# Recognition of a DUF2693 domain-containing protein by a nanobody

The target was a DUF2693 domain-containing protein from a Flavobacteriales bacterium.

Target sequence: MNLVKETVAQMKGIPEEKELVEALQKAIFEITFNKLDGEERIMTCTKITDMIPEESRPKTDKKAKEGTVTVWDINAKGWRSFRYDRVTKAVPCIF

Starting nanobody, numbered sequentially along the chain: DVQLVESGGGVVQPGGSLRLSCVASGYDSPFDIMGWYRQAPGKEREKVAHIFRGGVAGYADSAKGRFTISRDESKNTVYLQMNSLRPEDTAAYYCRAARFSTREGYWGQGTLVTVSS

Folding the sequences together gives this model.
């Protein structure tokens, strides 16, 4: 199971889901993903608490729905979710 | 002081191969991501490839299928194996390394690659 997940991540050049979530807690990323309608979206986003307006911060530690990642969209100034399996690119913005 | 030192550049004929190396020194903790960029005369610097600490690598479209990035953490070294080189690959190649938590990145001095007949 883990070998298959690592192989898929290696083929796509994207960190595994758990690693990506942990990295988002430390950095701002540019995430490219495909929406259900086929449209490609490029989003500048993060999970860094200090980057999220205090009134918008989560009140409790909520678990993400399976296969989805919830992030703060810096440009839209709001929460967004995307499916990990639809991500095509994920890199830190400074990189 | 963090230093990134590239080597392995040179002159090669089209279709040839080169292996670039970048040795990192002077750091307190491992880098989360390392990569290679290049800048051709008259063009903006562009990313060629990156590799995360876990070994997962990504490539620019121009590099896919021809270049391979790899990392040897025991030697604090990142490599770029460049195969099937073309004249348009001619550029200065720069190593970069960064940590997520500091949002700080480092650049090497560059190594020149020339692909010509």
């Amino acid at each position: 199971m883990n070998l298959v997940k690592e192989t898929v991540a290696q083929m796509k050049g994207i960190p595994e889901e758990k690693e990506l979530v942990e990295a988002l807690q430390k950095a701002i990323f540019e995430i490219t993903f495909n929406k259900l309608d086929g449209e490609e979206r490029i989003m500048t986003c993060t999970k860094i608490t200090d980057m999220i307006p205090e009134e918008s911060r989560p009140k409790t530690d909520k678990k993400a729905k399976e296969g989805t990642v919830t992030v703060w969209d810096i440009n839209a100034k709001g929460w967004r979710s995307f499916r990990y399996d639809r991500v095509t690119k994920a890199v830190p913005c400074i990189f | 002081d963090v230093q990134l030192v590239e080597s392995g550049g040179g002159v090669v004929q089209p279709g040839g191969s080169l292996r670039l190396s970048c040795v990192a020194s002077g750091y307190d903790s491992p880098f989360d991501i390392m990569g290679w960029y290049r800048q051709a005369p008259g063009k903006e610097r562009e990313k060629v490839a990156h590799i995360f600490r876990g070994g997962v690598a990504g490539y620019a479209d121009s590099a896919k299928g021809r270049f391979t990035i790899s990392r040897d953490e025991s030697k604090n070294t990142v490599y770029l194996q460049m195969n099937s080189l073309r004249p348009e690959d001619t550029a200065a190649y720069y190593c970069r390394a960064a940590r997520f938590s500091t949002r700080e990145g480092y650049w090497g001095q560059g190594t020149l690659v020339t692909v010509s007949s």

All structures and binding outcomes here were computed, and only experiments could confirm them.

## 1. P30R, R96K and T102G

The first variant combined P30R in the nanobody's CDR1 with R96K and T102G in CDR3. The original residues had no assignable contacts, since the starting design could not be placed reliably on the target.

Predicted binding was stronger, and this variant became the baseline. K96 hydrogen-bonded to the backbone of target I94 and lay against F95, the target's last residue. G102 grazed I94, while R30 found no lasting partner. Lysine may have suited the chain end better than arginine, although its share of the gain was not isolated.

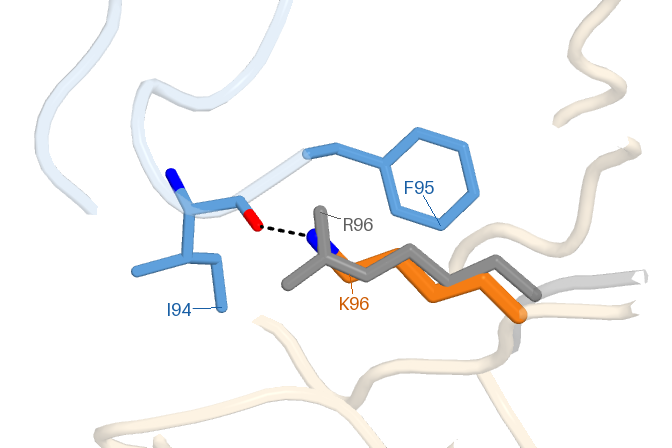
R96K beside target I94 and F95, with the old side chain gray, the new one orange and target residues blue. Only one of the repeated predictions is pictured each time, with dashes for its possible hydrogen bonds; the text counts only contacts that most of the models share.

## 2. I33Y, G35W and K96Y

In CDR1, I33 rested on target P92 and F95, and G35 skimmed F95. Both became aromatic, as did the hydrogen-bonding K96.

This variant was expected to be a much weaker binder and was dropped. It had no dependable binding position. The rings probably crowded target F95, and tyrosine lacked the lysine's charged amine.

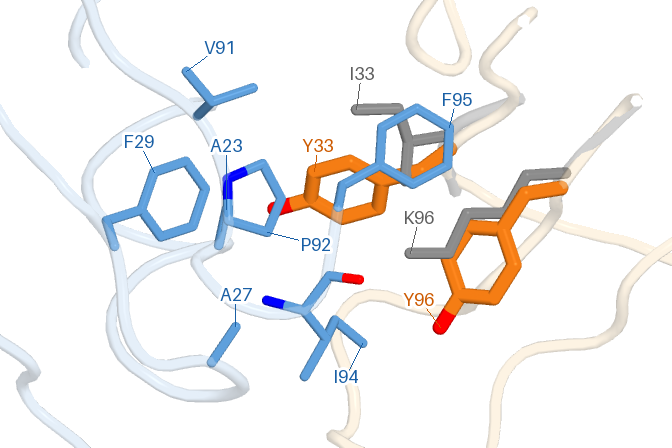
I33Y and K96Y overlaid on the baseline pose, with target A23, A27, F29, V91, P92, I94 and F95.

## 3. M34F and G35P

These mutations replaced adjacent CDR1 residues that only brushed target F95.

Predicted binding fell sharply, with no clear docking arrangement, so the baseline stayed. Such light contacts explained little. Proline's rigid backbone or the bulkier phenylalanine may have distorted the nanobody itself.

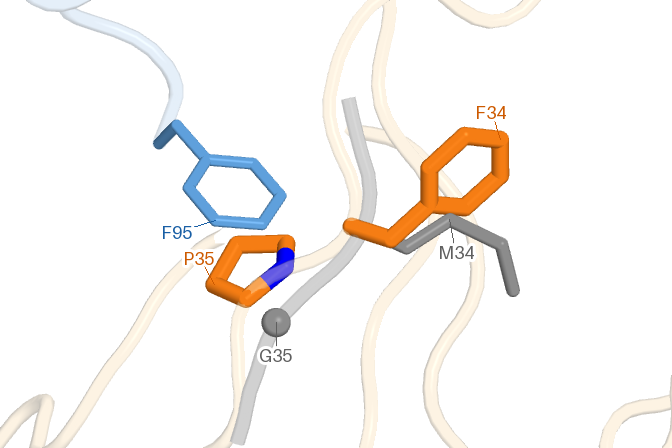
G35P and M34F overlaid on the baseline pose near target F95.

## 4. R99Y, F100L and S101Q

Three consecutive CDR3 residues changed. F100 had nestled among target A23, K26, A27, F29 and P92, while R99 grazed I94 and S101 grazed K26.

Predicted binding was weaker, and the variant was set aside. The nanobody adopted a different pose, with L100 against target I28, T44 and C93, Y99 brushing C93, and Q101 brushing V91. Leucine perhaps could not hold the largely nonpolar patch that the flat ring had covered.

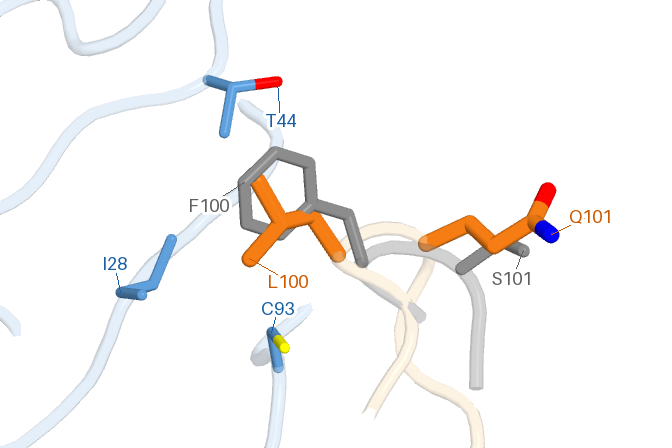
F100L and S101Q near target I28, T44 and C93, with the old binder overlaid on the new pose.

## 5. G35N, F100L and R103G

Here F100 left its patch around target F29 and P92 alongside changes to G35 and R103, which lightly touched target F95 and I94, respectively.

The result was much weaker predicted binding, and the baseline was kept. No convincing complex emerged. Losing the ring may again have mattered, compounded by the added bulk at 35 or a looser CDR3.

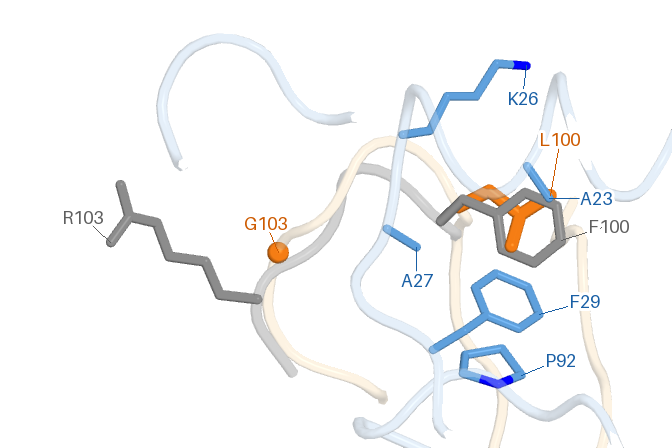
F100L and R103G overlaid on the baseline pose, with target A23, K26, A27, F29 and P92.

## 6. R99G and S101T

These mutations flanked the nanobody's F100, at positions that made marginal contact with target I94 and K26, respectively.

The variant was expected to bind far more weakly and was discarded. Its placement was uncertain, which the old contacts did not explain. Glycine at 99 might have made the loop too flexible to present F100.

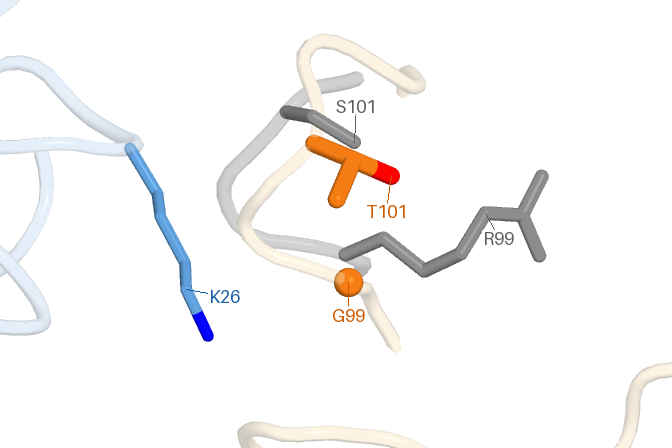
S101T and R99G, shown with target K26.

## 7. H50I and F100W

H50 in CDR2 leaned on target F95, and F100 covered the patch formed by target A23, K26, A27, F29 and P92.

With both replaced, predicted binding was much weaker and the pose unresolved, so the baseline stood. Tryptophan may have been too large for the patch, or isoleucine a poor substitute for histidine's flat ring.

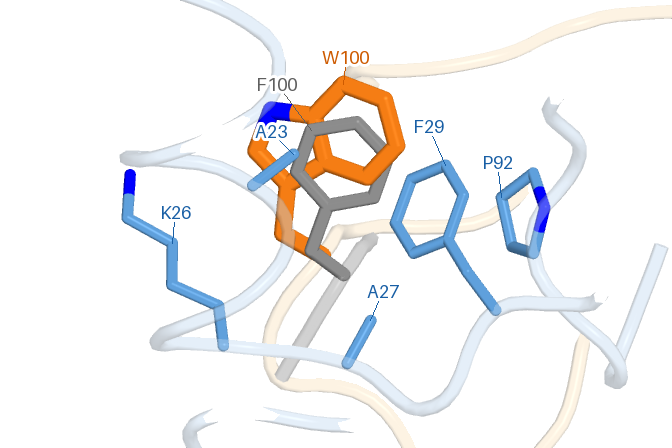
F100W overlaid on the baseline pose among target A23, K26, A27, F29 and P92.

## 8. I33T and G35K

Polar side chains replaced I33, which contacted target P92 and F95, and G35, at the edge of F95.

Predicted binding weakened greatly, and neither mutation was kept. The model gave no reliable orientation. Threonine offered less nonpolar surface, and lysine probably brought bulk and charge where there was little room.

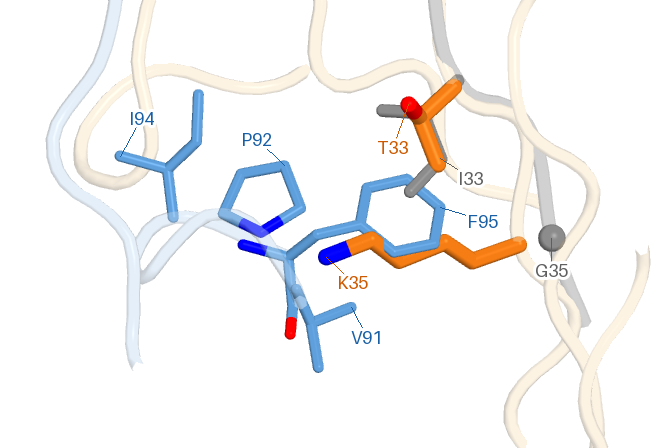
I33T and G35K overlaid on the baseline pose, with target V91, P92, I94 and F95.

## 9. G35N and G102F

Two nanobody glycines gained side chains: G35, which skimmed target F95, and G102, which skimmed I94.

A much weaker binder was expected, with no settled pose, and the baseline remained. These glycines may have supplied clearance or backbone freedom, so their sparse contacts need not have meant spare room.

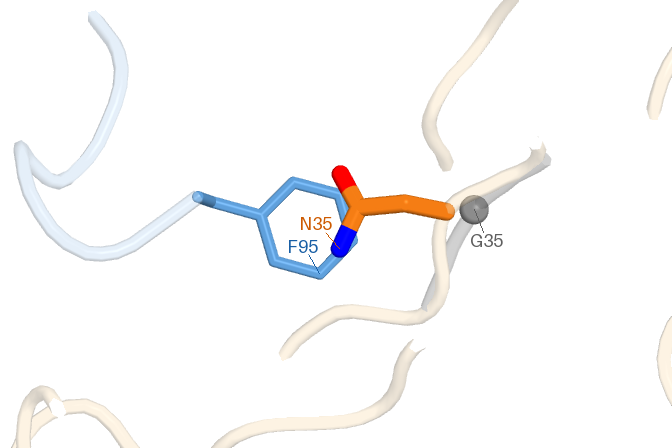
G35N overlaid on the baseline pose beside target F95.

## 10. V56T and G58A

In CDR2, V56 sat against G13 and I14 in a target loop, while G58 just reached G13.

Predicted binding was stronger, making this variant the new baseline. T56 kept both contacts and added target P15, and A58 still only brushed G13. Threonine preserved valine's branched shape while adding a hydroxyl, which may have suited a partly exposed site. Alanine could also have steadied the backbone.

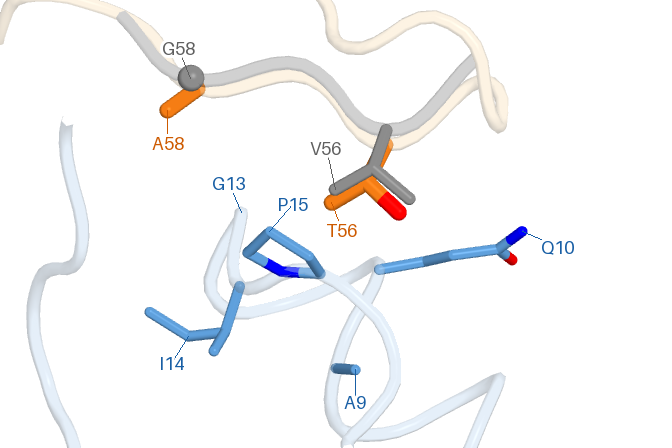
V56T and G58A with target A9, Q10, G13, I14 and P15.

## 11. F52L and G102D

F52 in CDR2 bridged target P15 and P92, and G102 lay at the fringe of target I94.

This pair made predicted binding far weaker and was rejected. No binding mode stood out. Aromatic rings stack well on prolines, an interaction leucine would have lost, while aspartate may have placed a charge too near the nonpolar I94.

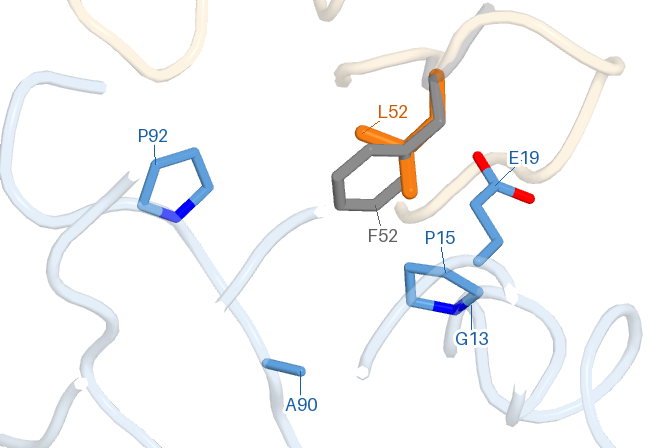
F52L overlaid on the baseline pose, with target G13, P15, E19, A90 and P92.

## 12. I33S and K96L

Both original residues contacted target F95. I33 also touched P92, and K96 hydrogen-bonded to the I94 backbone.

Predicted binding was much weaker, leaving the baseline unchanged. The nanobody could not be positioned with confidence. Serine probably left a gap, and leucine's side chain could not donate a hydrogen bond.

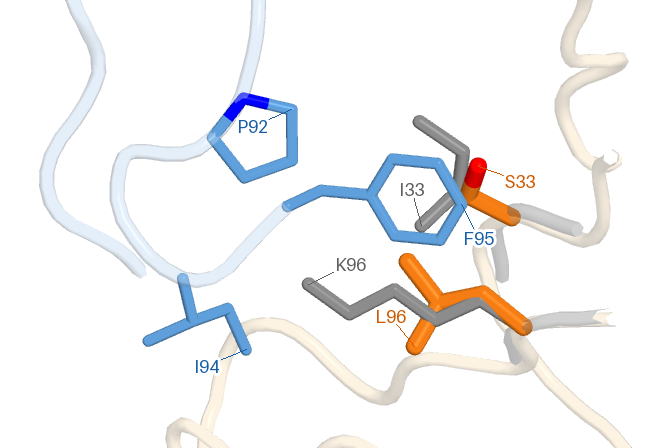
I33S and K96L overlaid on the baseline pose near target P92, I94 and F95.

## 13. G35P and A97S

G35 and the CDR3 residue A97 each made only glancing contact with target F95.

The variant was expected to be a far weaker binder and was not retained. It lacked a well-defined pose. Every replacement of G35 so far had accompanied a large loss, suggesting a need for glycine, though none was tested alone.

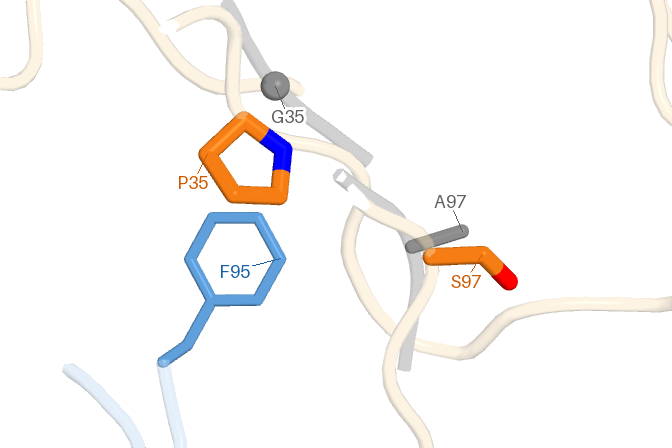
G35P and A97S overlaid on the baseline pose beside target F95.

## 14. F52L, R99D and F100Y

F52 spanned target P15 and P92, F100 now contacted A23, K26, F29 and P92, and R99 brushed I94.

Predicted binding dropped steeply, without a credible pose, and the baseline was retained. Altering both rings around target P92 may have been costly, but the charge reversal at 99 could also have contributed.

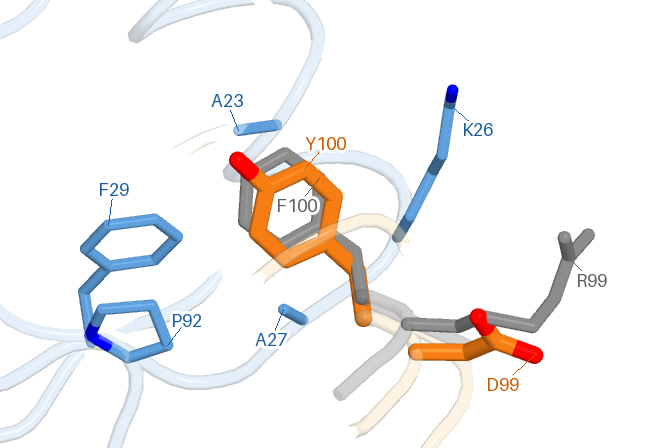
F100Y and R99D with target A23, K26, A27, F29 and P92.

## 15. A57K, K96V and S101R

A57 in CDR2 skimmed target Q10 and G13, S101 skimmed K26, and K96 held the I94 backbone while touching F95.

The variant was dropped for much weaker predicted binding. Its orientation was undetermined. Valine could not supply lysine's hydrogen bond, and R101 may have been repelled by target K26.

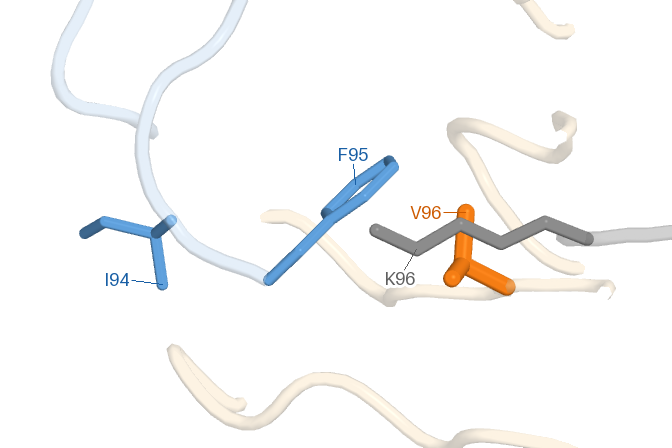
K96V beside target I94 and F95.

## 16. A98G, R99K and F100H

In CDR3, A98 fitted against target I94 and F95, R99 grazed I94, and F100 occupied the patch beside target F29 and P92.

Far weaker binding was predicted, with no trustworthy placement, so the baseline held. Glycine removed a contacting methyl group, and histidine was probably too polar for the patch.

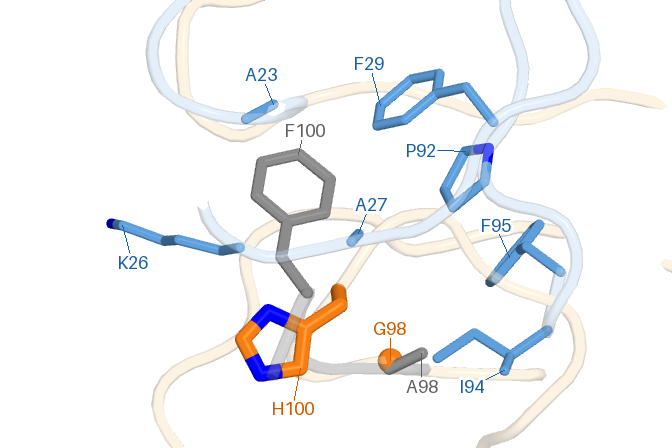
F100H and A98G overlaid on the baseline pose, with target A23, K26, A27, F29, P92, I94 and F95.

## 17. M34V, G54Y and A97K

M34 and A97 lightly touched target F95, while G54 in CDR2 just reached E19 on a target helix.

This variant was expected to be a much weaker binder and went no further. No consistent complex formed in the model. The contacts offered little explanation, although changes at 34 and 97 might have disturbed the bases of the binding loops.

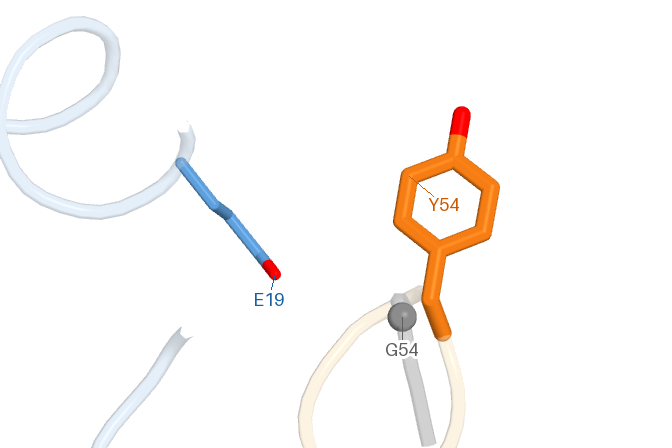
G54Y overlaid on the baseline pose near target E19.

## 18. G54R and S101T

G54 and S101 made faint contacts with target E19 and K26, respectively.

Predicted binding was stronger, and both mutations entered the baseline. R54 lay against E19, while T101 still only grazed K26. Arginine's reach and positive charge plausibly suited the glutamate, though no salt bridge was identified and its effect was not isolated. The tolerance of S101T here pointed toward R99G as the liability in variant 6.

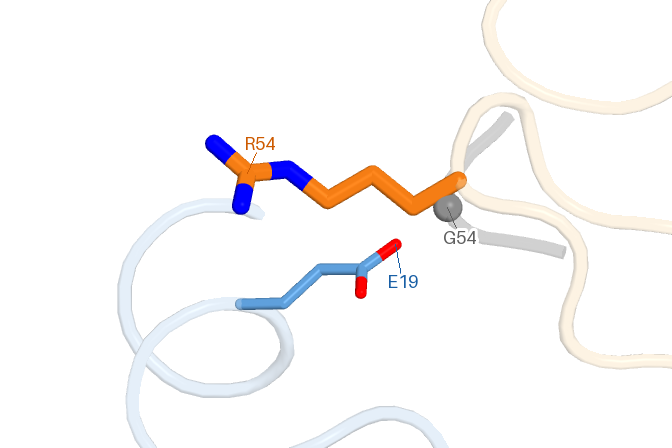
G54R beside target E19.

## What the target asks of a binder

Variant 18 was the best design overall, carrying P30R, G54R, V56T, G58A, R96K, S101T and T102G. Its predicted binding was much stronger than the starting nanobody's, with moderate confidence in the interface.

Final sequence: DVQLVESGGGVVQPGGSLRLSCVASGYDSRFDIMGWYRQAPGKEREKVAHIFRRGTAAYADSAKGRFTISRDESKNTVYLQMNSLRPEDTAAYYCKAARFTGREGYWGQGTLVTVSS

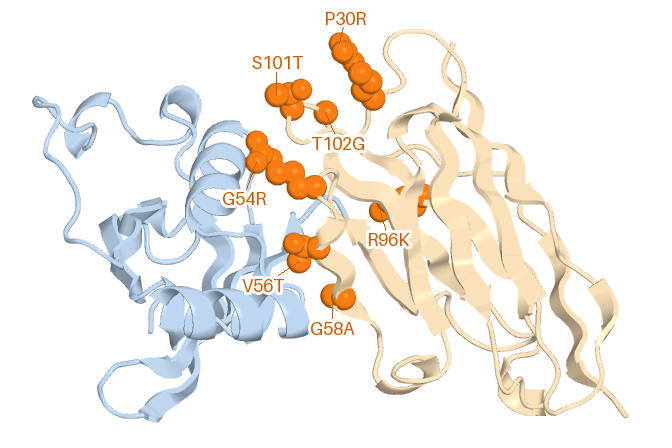
The final complex, with the target pale blue, the nanobody pale orange and side chains that differ from the start as orange spheres.

The predictions favored enclosing the target's terminal F95. Nanobody I33, H50 and A98 supplied close packing, framework residues Y37 and K47 hydrogen-bonded to its backbone, and K96 bonded to the backbone of target I94. This region appeared to need snug, largely nonpolar contacts together with hydrogen-bond donors.

They also favored two phenylalanines in the nanobody: F52 between target P15 and P92, and F100 against target A23, K26, A27, F29 and P92. In CDR2, the preferred design set a small branched threonine at 56 against target G13 to P15, and a long, positive arginine at 54 against target E19.

Because mutations always came in groups, the cautions for individual positions remain inferences. The predictions argued against replacing either phenylalanine, removing the lysine at 96, making position 33 polar or bulky, and giving up the glycines at 35 and 102.